Designing a minibinder against haloacid dehalogenase

The target is a haloacid dehalogenase from Actinomycetes. Its binding site for this minibinder spans helices and neighbouring loops, mixing nonpolar and charged side chains.

Target sequence: MVAMVVAEPSAPRAARAPDRRPRIVLLDVFGTMLQVTVLRSRFVDVGRPEHECDLFFARALRSGIALTLAGPTRPFVLHAREALRSTTGHNLSEEALDHVLDGLHSLPPHADVELALVGLARARIPVYAFGYGSTDGVAAALDRAGLRTYLRGIVSTDDVGVFRPAARAYLSVCRQLHAEPERTAMLSVHSWDVHGALRTGLVGGLATRLEGGVPATIDPPHAHATRLDDLVERLIELPA

Starting binder, 79 residues: MTNKELIKLLSKIAQRVFKAIDDDDADAMDFERKKFISLFEYMLKYGDFDDKEKKKMYKIFGKVLERVEKYEKERAARQ

In silico complex, binder last:
């Protein structure tokens, strides 16, 4: 007799976090803090059209998420390299792939990020960057962008061992930080990331800059706004 | 962040605007100017600055406006 295991694909649903000001913020890096679209010029450098940049990045994340589901998980850099190879039609030399991927280390910040971090610092809410790849790689990229000094710390997919939006990703970070999930916020431009955090019992904040709105397919965030700094102010306004 | 730290940050971003102007980098100037204005508006809305601090804030603001206006006029004249 086959057991009904239909609930297994969805991690056990945690109770929705109450509408309360978070005590800790986790902040997504690529797309939220750093301008991934600047990488487009590196595609042009190697003879590829700019639009492949956005497709490449979506495919890299999809690959990491899919293998987190299917097993086994791989380091982000491998997912990114293979996504780049396939997106560019297997037509680039290893040197050309290196050139494009090296660009991930020098992305500039979005204009609304520094003010968002100022708001959190004034509210005395510590911020951890939650990035892709190695902790050292994320730290170096944020140092170059001038944002490292605002952060209490950095965590990354390679440290956690699985990709967001898997519940284990958020819970592993909460355990590492000795943080209650219901008082920890995940802030992201990616609706699927915010949804994963919400389903895990975290506070969710969506900056709609990338996607243009709150999709009907996700649980409603505790706060959303077009700009990251406005989103932060809405979160700070929640009851303590 | 303290009020003193916010005023220091405002000055630092103003210097980034000035550097972009000195480099004749209009895109960088626009980027840093947007950040400067957003921070200044935030400080006015949420800050509890005393009179001395406010005078300093407005002095920095005035310098940025003057330099940006001059630069934009010079750039437009080159069109």
């Amino acid at each position: 007799m086959v057991a009904m295991v239909v609930a297994e694909p969805s991690a056990p649903r945690a109770a929705r976090a109450p509408d309360r000001r978070p005590r800790i913020v986790l902040l997504d890096v690529f797309g939220t803090m750093l301008q991934v679209t600047v990488l487009r010029s590196r595609f042009v450098d190697v003879g590829r059209p700019e639009h492949e940049c956005d497709l490449f990045f979506a495919r890299a994340l999809r690959s990491g998420i899919a293998l987190t589901l299917a097993g086994p998980t791989r380091p982000f850099v491998l997912h990114a390299r293979e996504a780049l190879r396939s997106t560019t039609g297997h037509n680039l030399s290893e040197e050309a792939l290196d050139h494009v991927l090296d660009g991930l280390h020098s992305l500039p910040p979005h204009a609304d990020v520094e003010l968002a971090l100022v708001g959190l610092a004034r509210a005395r809410i510590p911020v951890y960057a939650f990035g892709y790849g190695s902790t050292d790689g994320v730290a170096a990229a944020l140092d170059r962008a001038g944002l490292r000094t605002y952060l209490r710390g950095i965590v990354s997919t390679d440290d956690v061992g699985v990709f967001r939006p898997a519940a284990r990703a958020y819970l592993s970070v909460c355990r590492q930080l000795h943080a209650e999930p219901e008082r920890t916020a995940m802030l992201s431009v990616h609706s699927w990331d915010v949804h994963g955090a919400l389903r895990t019992g975290l506070v969710g904040g969506l900056a709609t800059r990338l996607e243009g709105g709150v999709p009907a397919t996700i649980d409603p965030p505790h706060a959303h706004a077009t700009r990251l700094d406005d989103l932060v102010e809405r979160l700070i306004e929640l009851p303590a | 962040m303290t009020n003193k730290e916010l005023i220091k940050l405002l000055s630092k971003i103003a210097q980034r605007v000035f550097k972009a102007i000195d480099d004749d980098d209009a895109d960088a100037m626009d980027f840093e100017r947007k950040k400067f204005i957003s921070l200044f508006e935030y400080m006015l809305k949420y800050g509890d600055f005393d009179d001395k601090e406010k005078k300093k804030m407005y002095k920095i603001f005035g310098k940025v406006l003057e330099r940006v206006e001059k630069y934009e006029k010079e750039r437009a004249a080159r069109q």

At the outset, the binder's Met1 and Leu6 lie at target Arg122, and its Arg16 pairs with target Glu114. Its second helix contributes Phe31, Lys35, Tyr42 and Tyr46. All structures and binding effects here are computed predictions, not measurements. Each candidate is made from, and compared with, the best design so far, called the parent sequence.

Problem 1. What does I7L, in the first helix, do? Solution: The candidate ranks about the same, and the parent sequence stays. Neither isoleucine nor leucine keeps a consistent contact with the target here.

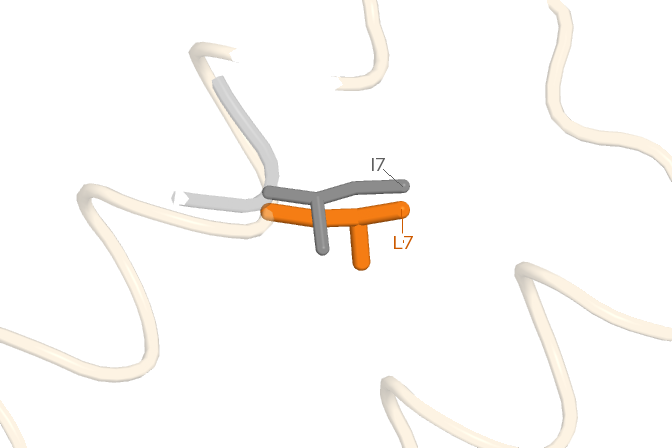
The I7L edit, with no target residue near enough to draw; close-ups show old side chains in gray, new ones in orange and target residues in blue. These views use one predicted model apiece and draw its polar contacts as dashes; the text goes by what most predictions agree on, which may be fewer bonds.

Problem 2. How does R16S+L39E+Y46F fare? Solution: It is a far poorer predicted binder, with no reliable placement on the target. Serine cannot keep Arg16's salt bridge to target Glu114, Glu39 brings charge near target Leu115, and Phe46 lacks the hydroxyl of the tyrosine beside target Glu233. Any of these could contribute.

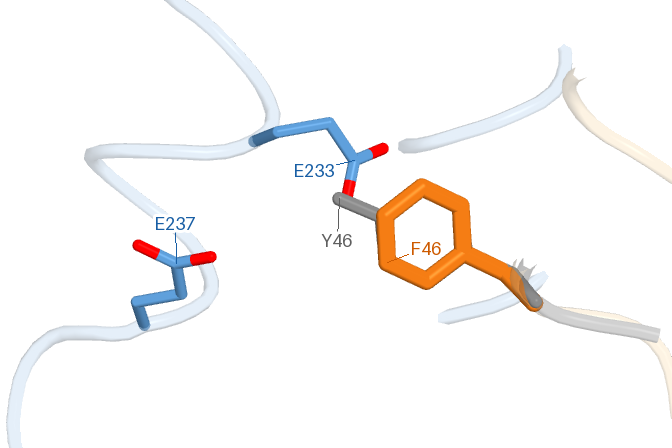
Y46F overlaid on the parent's pose, with target Glu233 and Glu237.

Problem 3. What follows from F31W+S38V+Y46R, all in the second helix? Solution: The candidate ranks far worse, and its binding position is uncertain. Binder Phe31 rests against the target's Pro109, His110 and Ala111 loop, where tryptophan may be too bulky, but the accompanying edits prevent assigning blame.

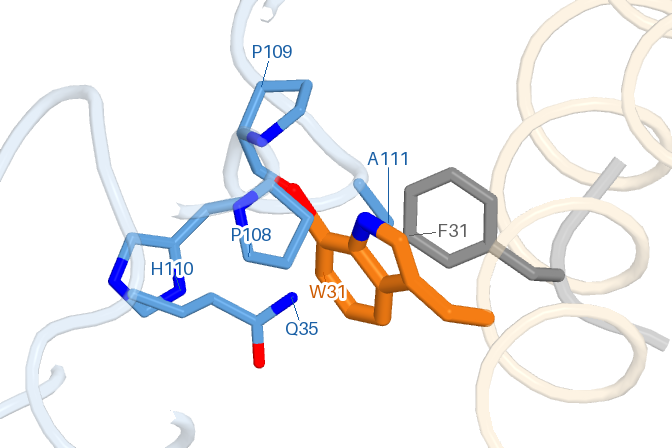
F31W beside target Gln35 and Pro108 through Ala111.

Problem 4. Does F31E+Y42S+Y46H help or hurt? Solution: A much weaker binder is expected, and no dependable complex emerges. The edits remove Phe31's ring from the target loop and Tyr42's ring from target Leu115 and Arg122. Lost packing is a plausible cause, though no edit is isolated.

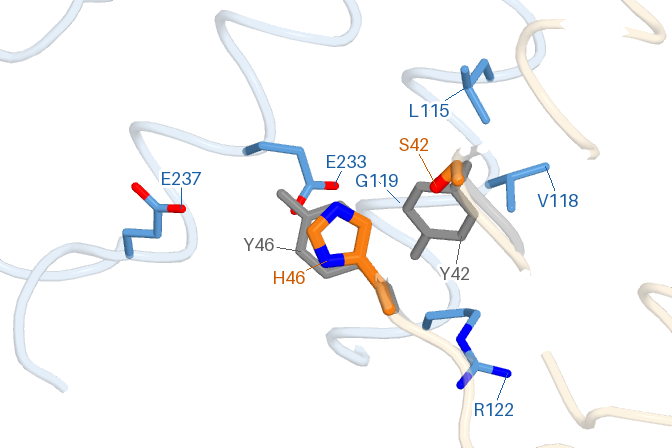
Y42S+Y46H overlaid on the parent's pose, with target residues including Leu115, Arg122 and Glu233.

Problem 5. What is the effect of K35V in the second helix? Solution: It ranks far worse and leaves the binder without a clear placement. Lys35 lies against target Ala111 and forms a salt bridge with Glu114, a pairing this parent sequence may depend on.

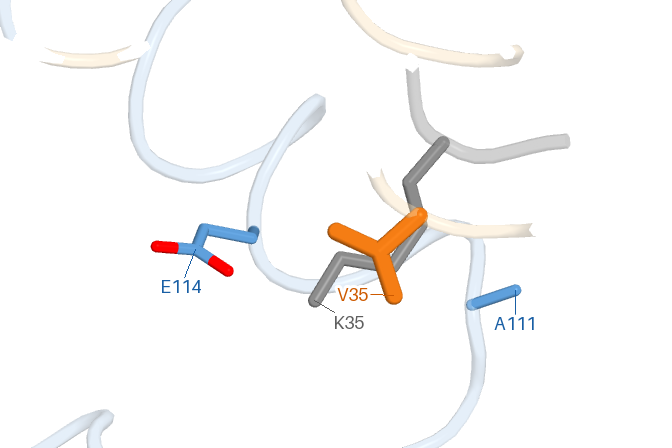
K35V with target Ala111 and Glu114.

Problem 6. How does S38R+Y46H compare? Solution: This is a better predicted binder and becomes the parent sequence. Ser38 only grazes target Leu115 and Arg227, whereas the longer Arg38 lies against Arg227, despite their shared charge, and forms salt bridges with target Asp229 and Asp230. His46 keeps the contact with target Glu233 and adds a hydrogen bond, while binder Lys45 gains a salt bridge there. Better pairing with these acids probably helps, but neither edit can be credited alone.

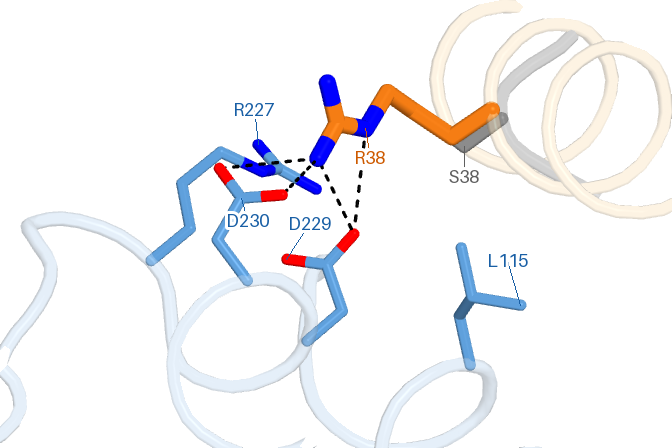
S38R with target Leu115, Arg227, Asp229 and Asp230.

Problem 7. Where does F31H rank? Solution: It ranks worse than the parent sequence. Phe31 touches target His110 and Ala111, while histidine retains only Ala111. The smaller, more polar ring appears to cover this loop less well.

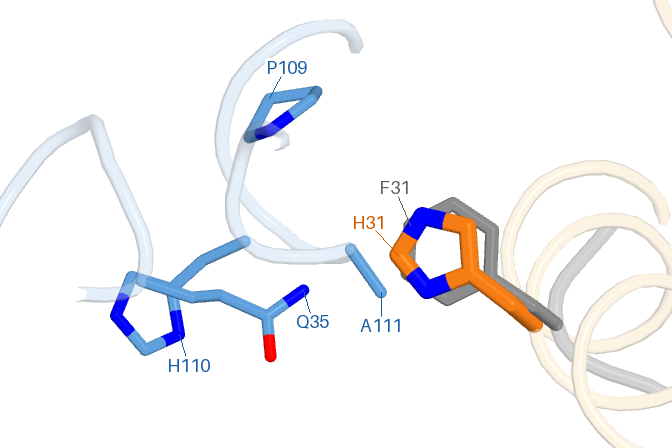
F31H with target Gln35, Pro109, His110 and Ala111.

Problem 8. What happens with L6E in the first helix? Solution: The candidate is expected to be a far weaker binder. Glutamate replaces leucine's packing against target Arg122 with a salt bridge, but the binder's Met1 backbone and Asn3 lose their hydrogen bonds to that arginine, and Phe31 loses contact with target His110. The new charge pair seems to cost more than it provides.

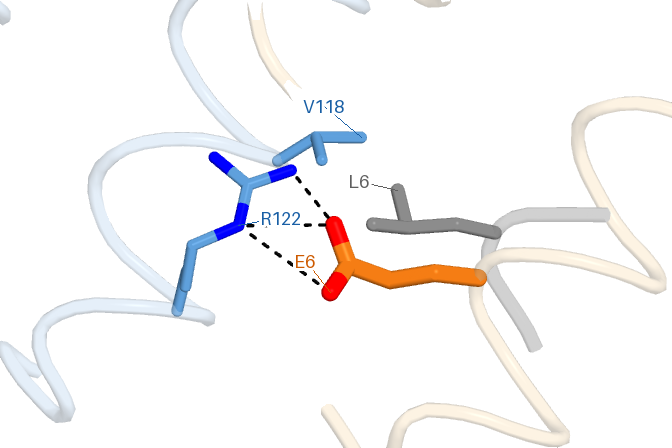
L6E with target Val118 and Arg122.

Problem 9. And L6Y at the same position? Solution: It ranks far worse, with no trustworthy bound arrangement. The large ring may not fit where leucine meets target Arg122.

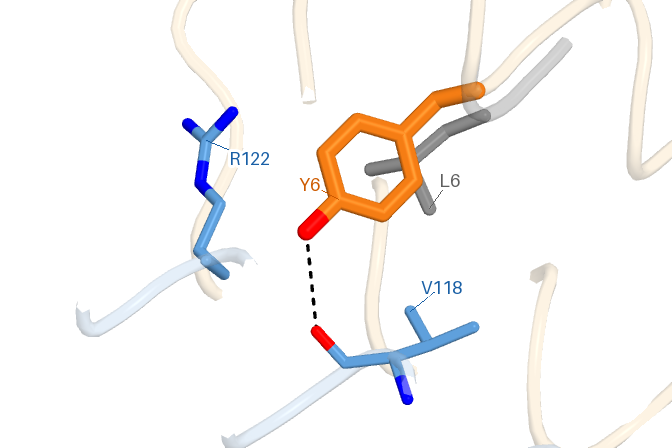
L6Y with target Val118 and Arg122.

Problem 10. What does L9Q+R38T do? Solution: The result is a much poorer predicted binder that cannot be placed reliably. Threonine lacks Arg38's reach and charge for target Asp229 and Asp230. Glutamine adds polarity where Leu9 brushes target Glu114, Val118 and Tyr150. Either change may matter.

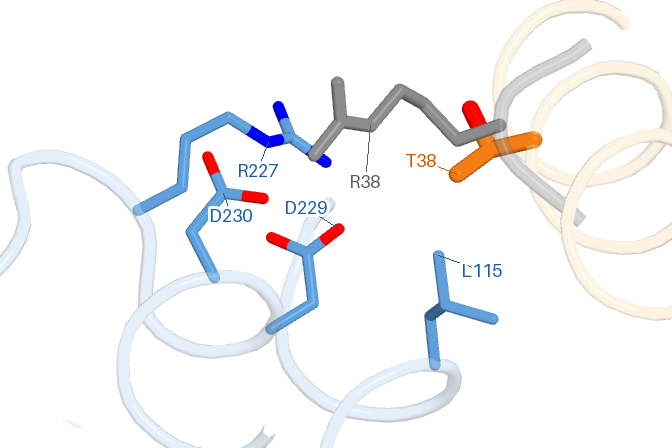
R38T with target Leu115, Arg227, Asp229 and Asp230.

Problem 11. How does K35V fare on the current parent sequence? Solution: It ranks far better and is carried forward. Valine gives up the salt bridge to target Glu114 but stays against Ala111, and binder Phe31 gains contact with target Pro109. Only S38R+Y46H separates this from candidate 5. Those edits may hold the helix well enough to make the lysine dispensable, letting a compact nonpolar residue settle against the loop.

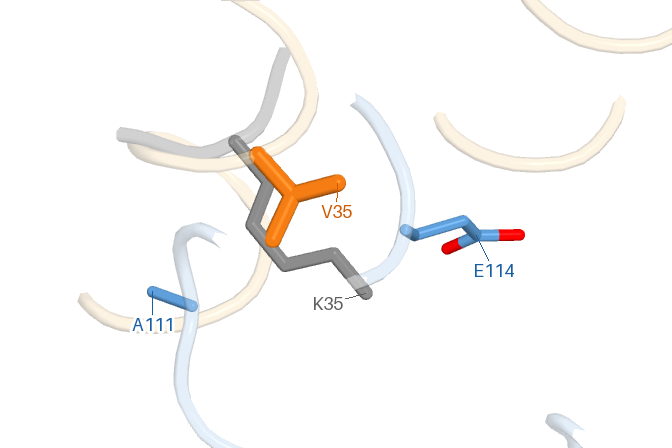
K35V with target Ala111 and Glu114.

Problem 12. What comes of T2Q+R16Y? Solution: A far weaker binder is expected, with its position unresolved. Thr2 only skims target Arg122, so losing Arg16's salt bridge to target Glu114 is the likelier cause, although the edits are not separated.

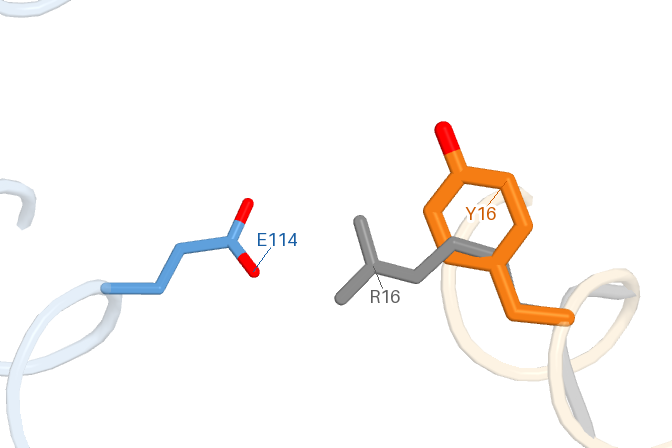
R16Y overlaid on the parent's pose, with target Glu114.

Problem 13. How does L6I compare? Solution: It is a far poorer predicted binder. Isoleucine contacts target Val118 in place of leucine's partner, Arg122. Since the two side chains differ only in branching, shape appears to matter here beyond hydrophobicity.

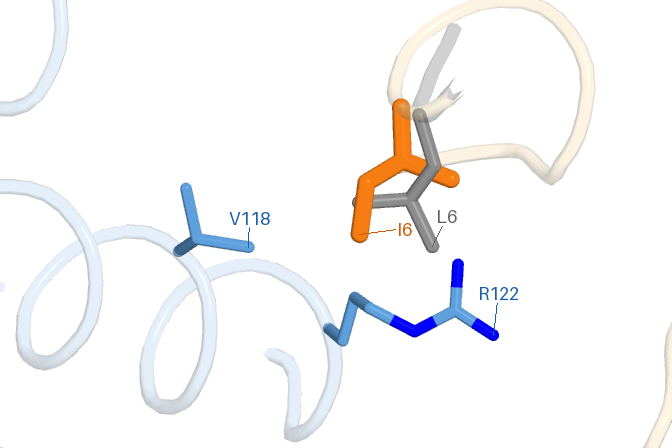
L6I with target Val118 and Arg122.

Problem 14. What is the effect of N3D+F18Y+E53D? Solution: The candidate ranks better and becomes the parent sequence. Asp3 turns Asn3's hydrogen bond with target Arg122 into a salt bridge, and binder Tyr42 gains a hydrogen bond to the same arginine. Binder positions 18 and 53 make no lasting target contact before or after, so N3D is the plausible, though unproven, contributor.

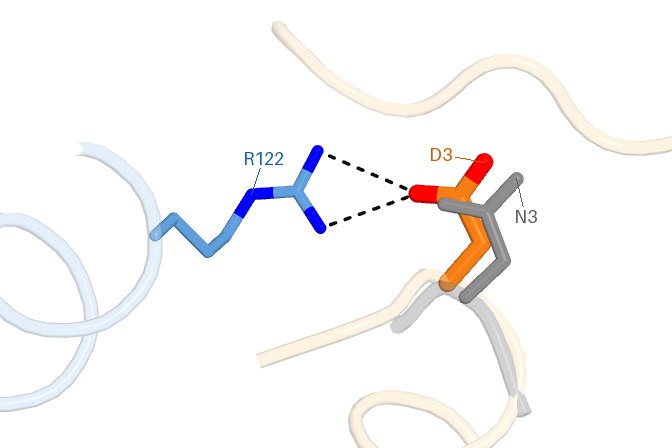
N3D with target Arg122.

Problem 15. Where does I13F+R16Y rank? Solution: It ranks far worse, and no convincing complex is modelled. Arg16's bridge to target Glu114 is again removed, while phenylalanine adds bulk where Ile13 lightly meets that glutamate. Candidates 2 and 12 also point to Arg16, but it is never changed alone.

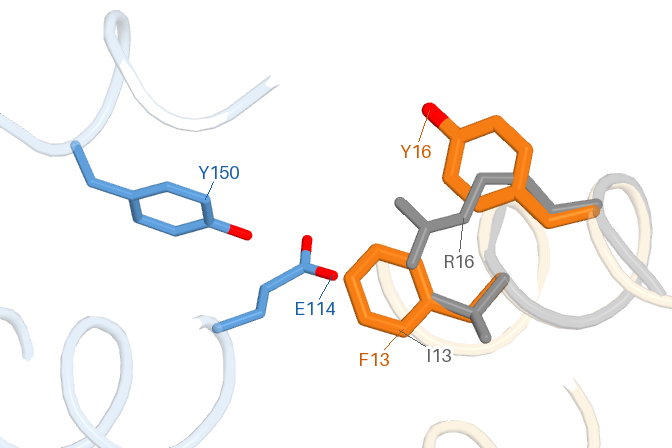
I13F+R16Y overlaid on the parent's pose, with target Glu114 and Tyr150.

Problem 16. What does L9F+F31Y+K34F do? Solution: It is expected to be a much weaker binder. Faint contacts give way to Phe9 packing against target Glu114 and Val118, and Phe34 against target Ala111 and Arg227. Tyr31 keeps the loop contacts and adds a hydrogen bond to the backbone of target Pro109, while binder Arg38 regains bridges to Asp229 and Asp230 that the parent sequence lacks. These gains do not explain the decline.

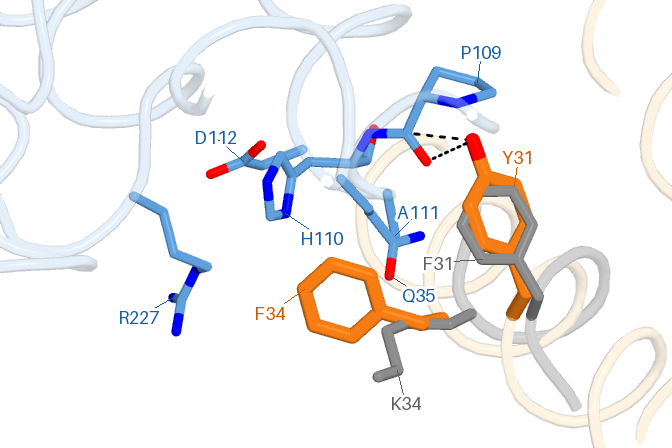
F31Y+K34F with target residues including Pro109, Ala111 and Arg227.

The best design is candidate 14, which carries N3D+F18Y+K35V+S38R+Y46H+E53D. It ranks far better than the start, and its interface is predicted with confidence.

Final sequence: MTDKELIKLLSKIAQRVYKAIDDDDADAMDFERKVFIRLFEYMLKHGDFDDKDKKKMYKIFGKVLERVEKYEKERAARQ

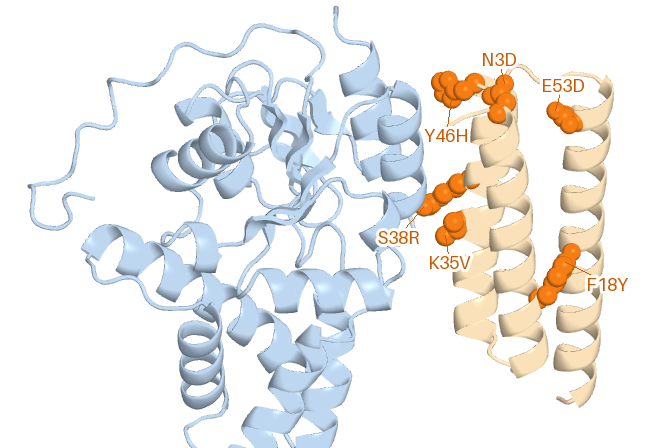
The final complex, with the target pale blue, the binder pale orange and side chains that differ from the start as orange spheres.

Against this target, the predictions favor surrounding Arg122 with the binder's Met1 backbone, an acidic Asp3, Leu6 and Tyr42, whose ring also covers target Leu115. At the target's Pro109 to Ala111 loop, they favor Phe31 and a compact Val35, the latter only with Arg38 and His46 present. Polar pairs complete the interface: binder Arg16 with target Glu114, and binder Lys45 and His46 with target Glu233. The long Arg38 lies along target Arg227, though its salt bridges to the nearby aspartates are absent from the final model.

The predictions disfavor charged, aromatic or beta-branched replacements for Leu6, histidine at binder position 31, and combinations that remove Arg16. They also caution against adding aromatic bulk simply to gain contacts.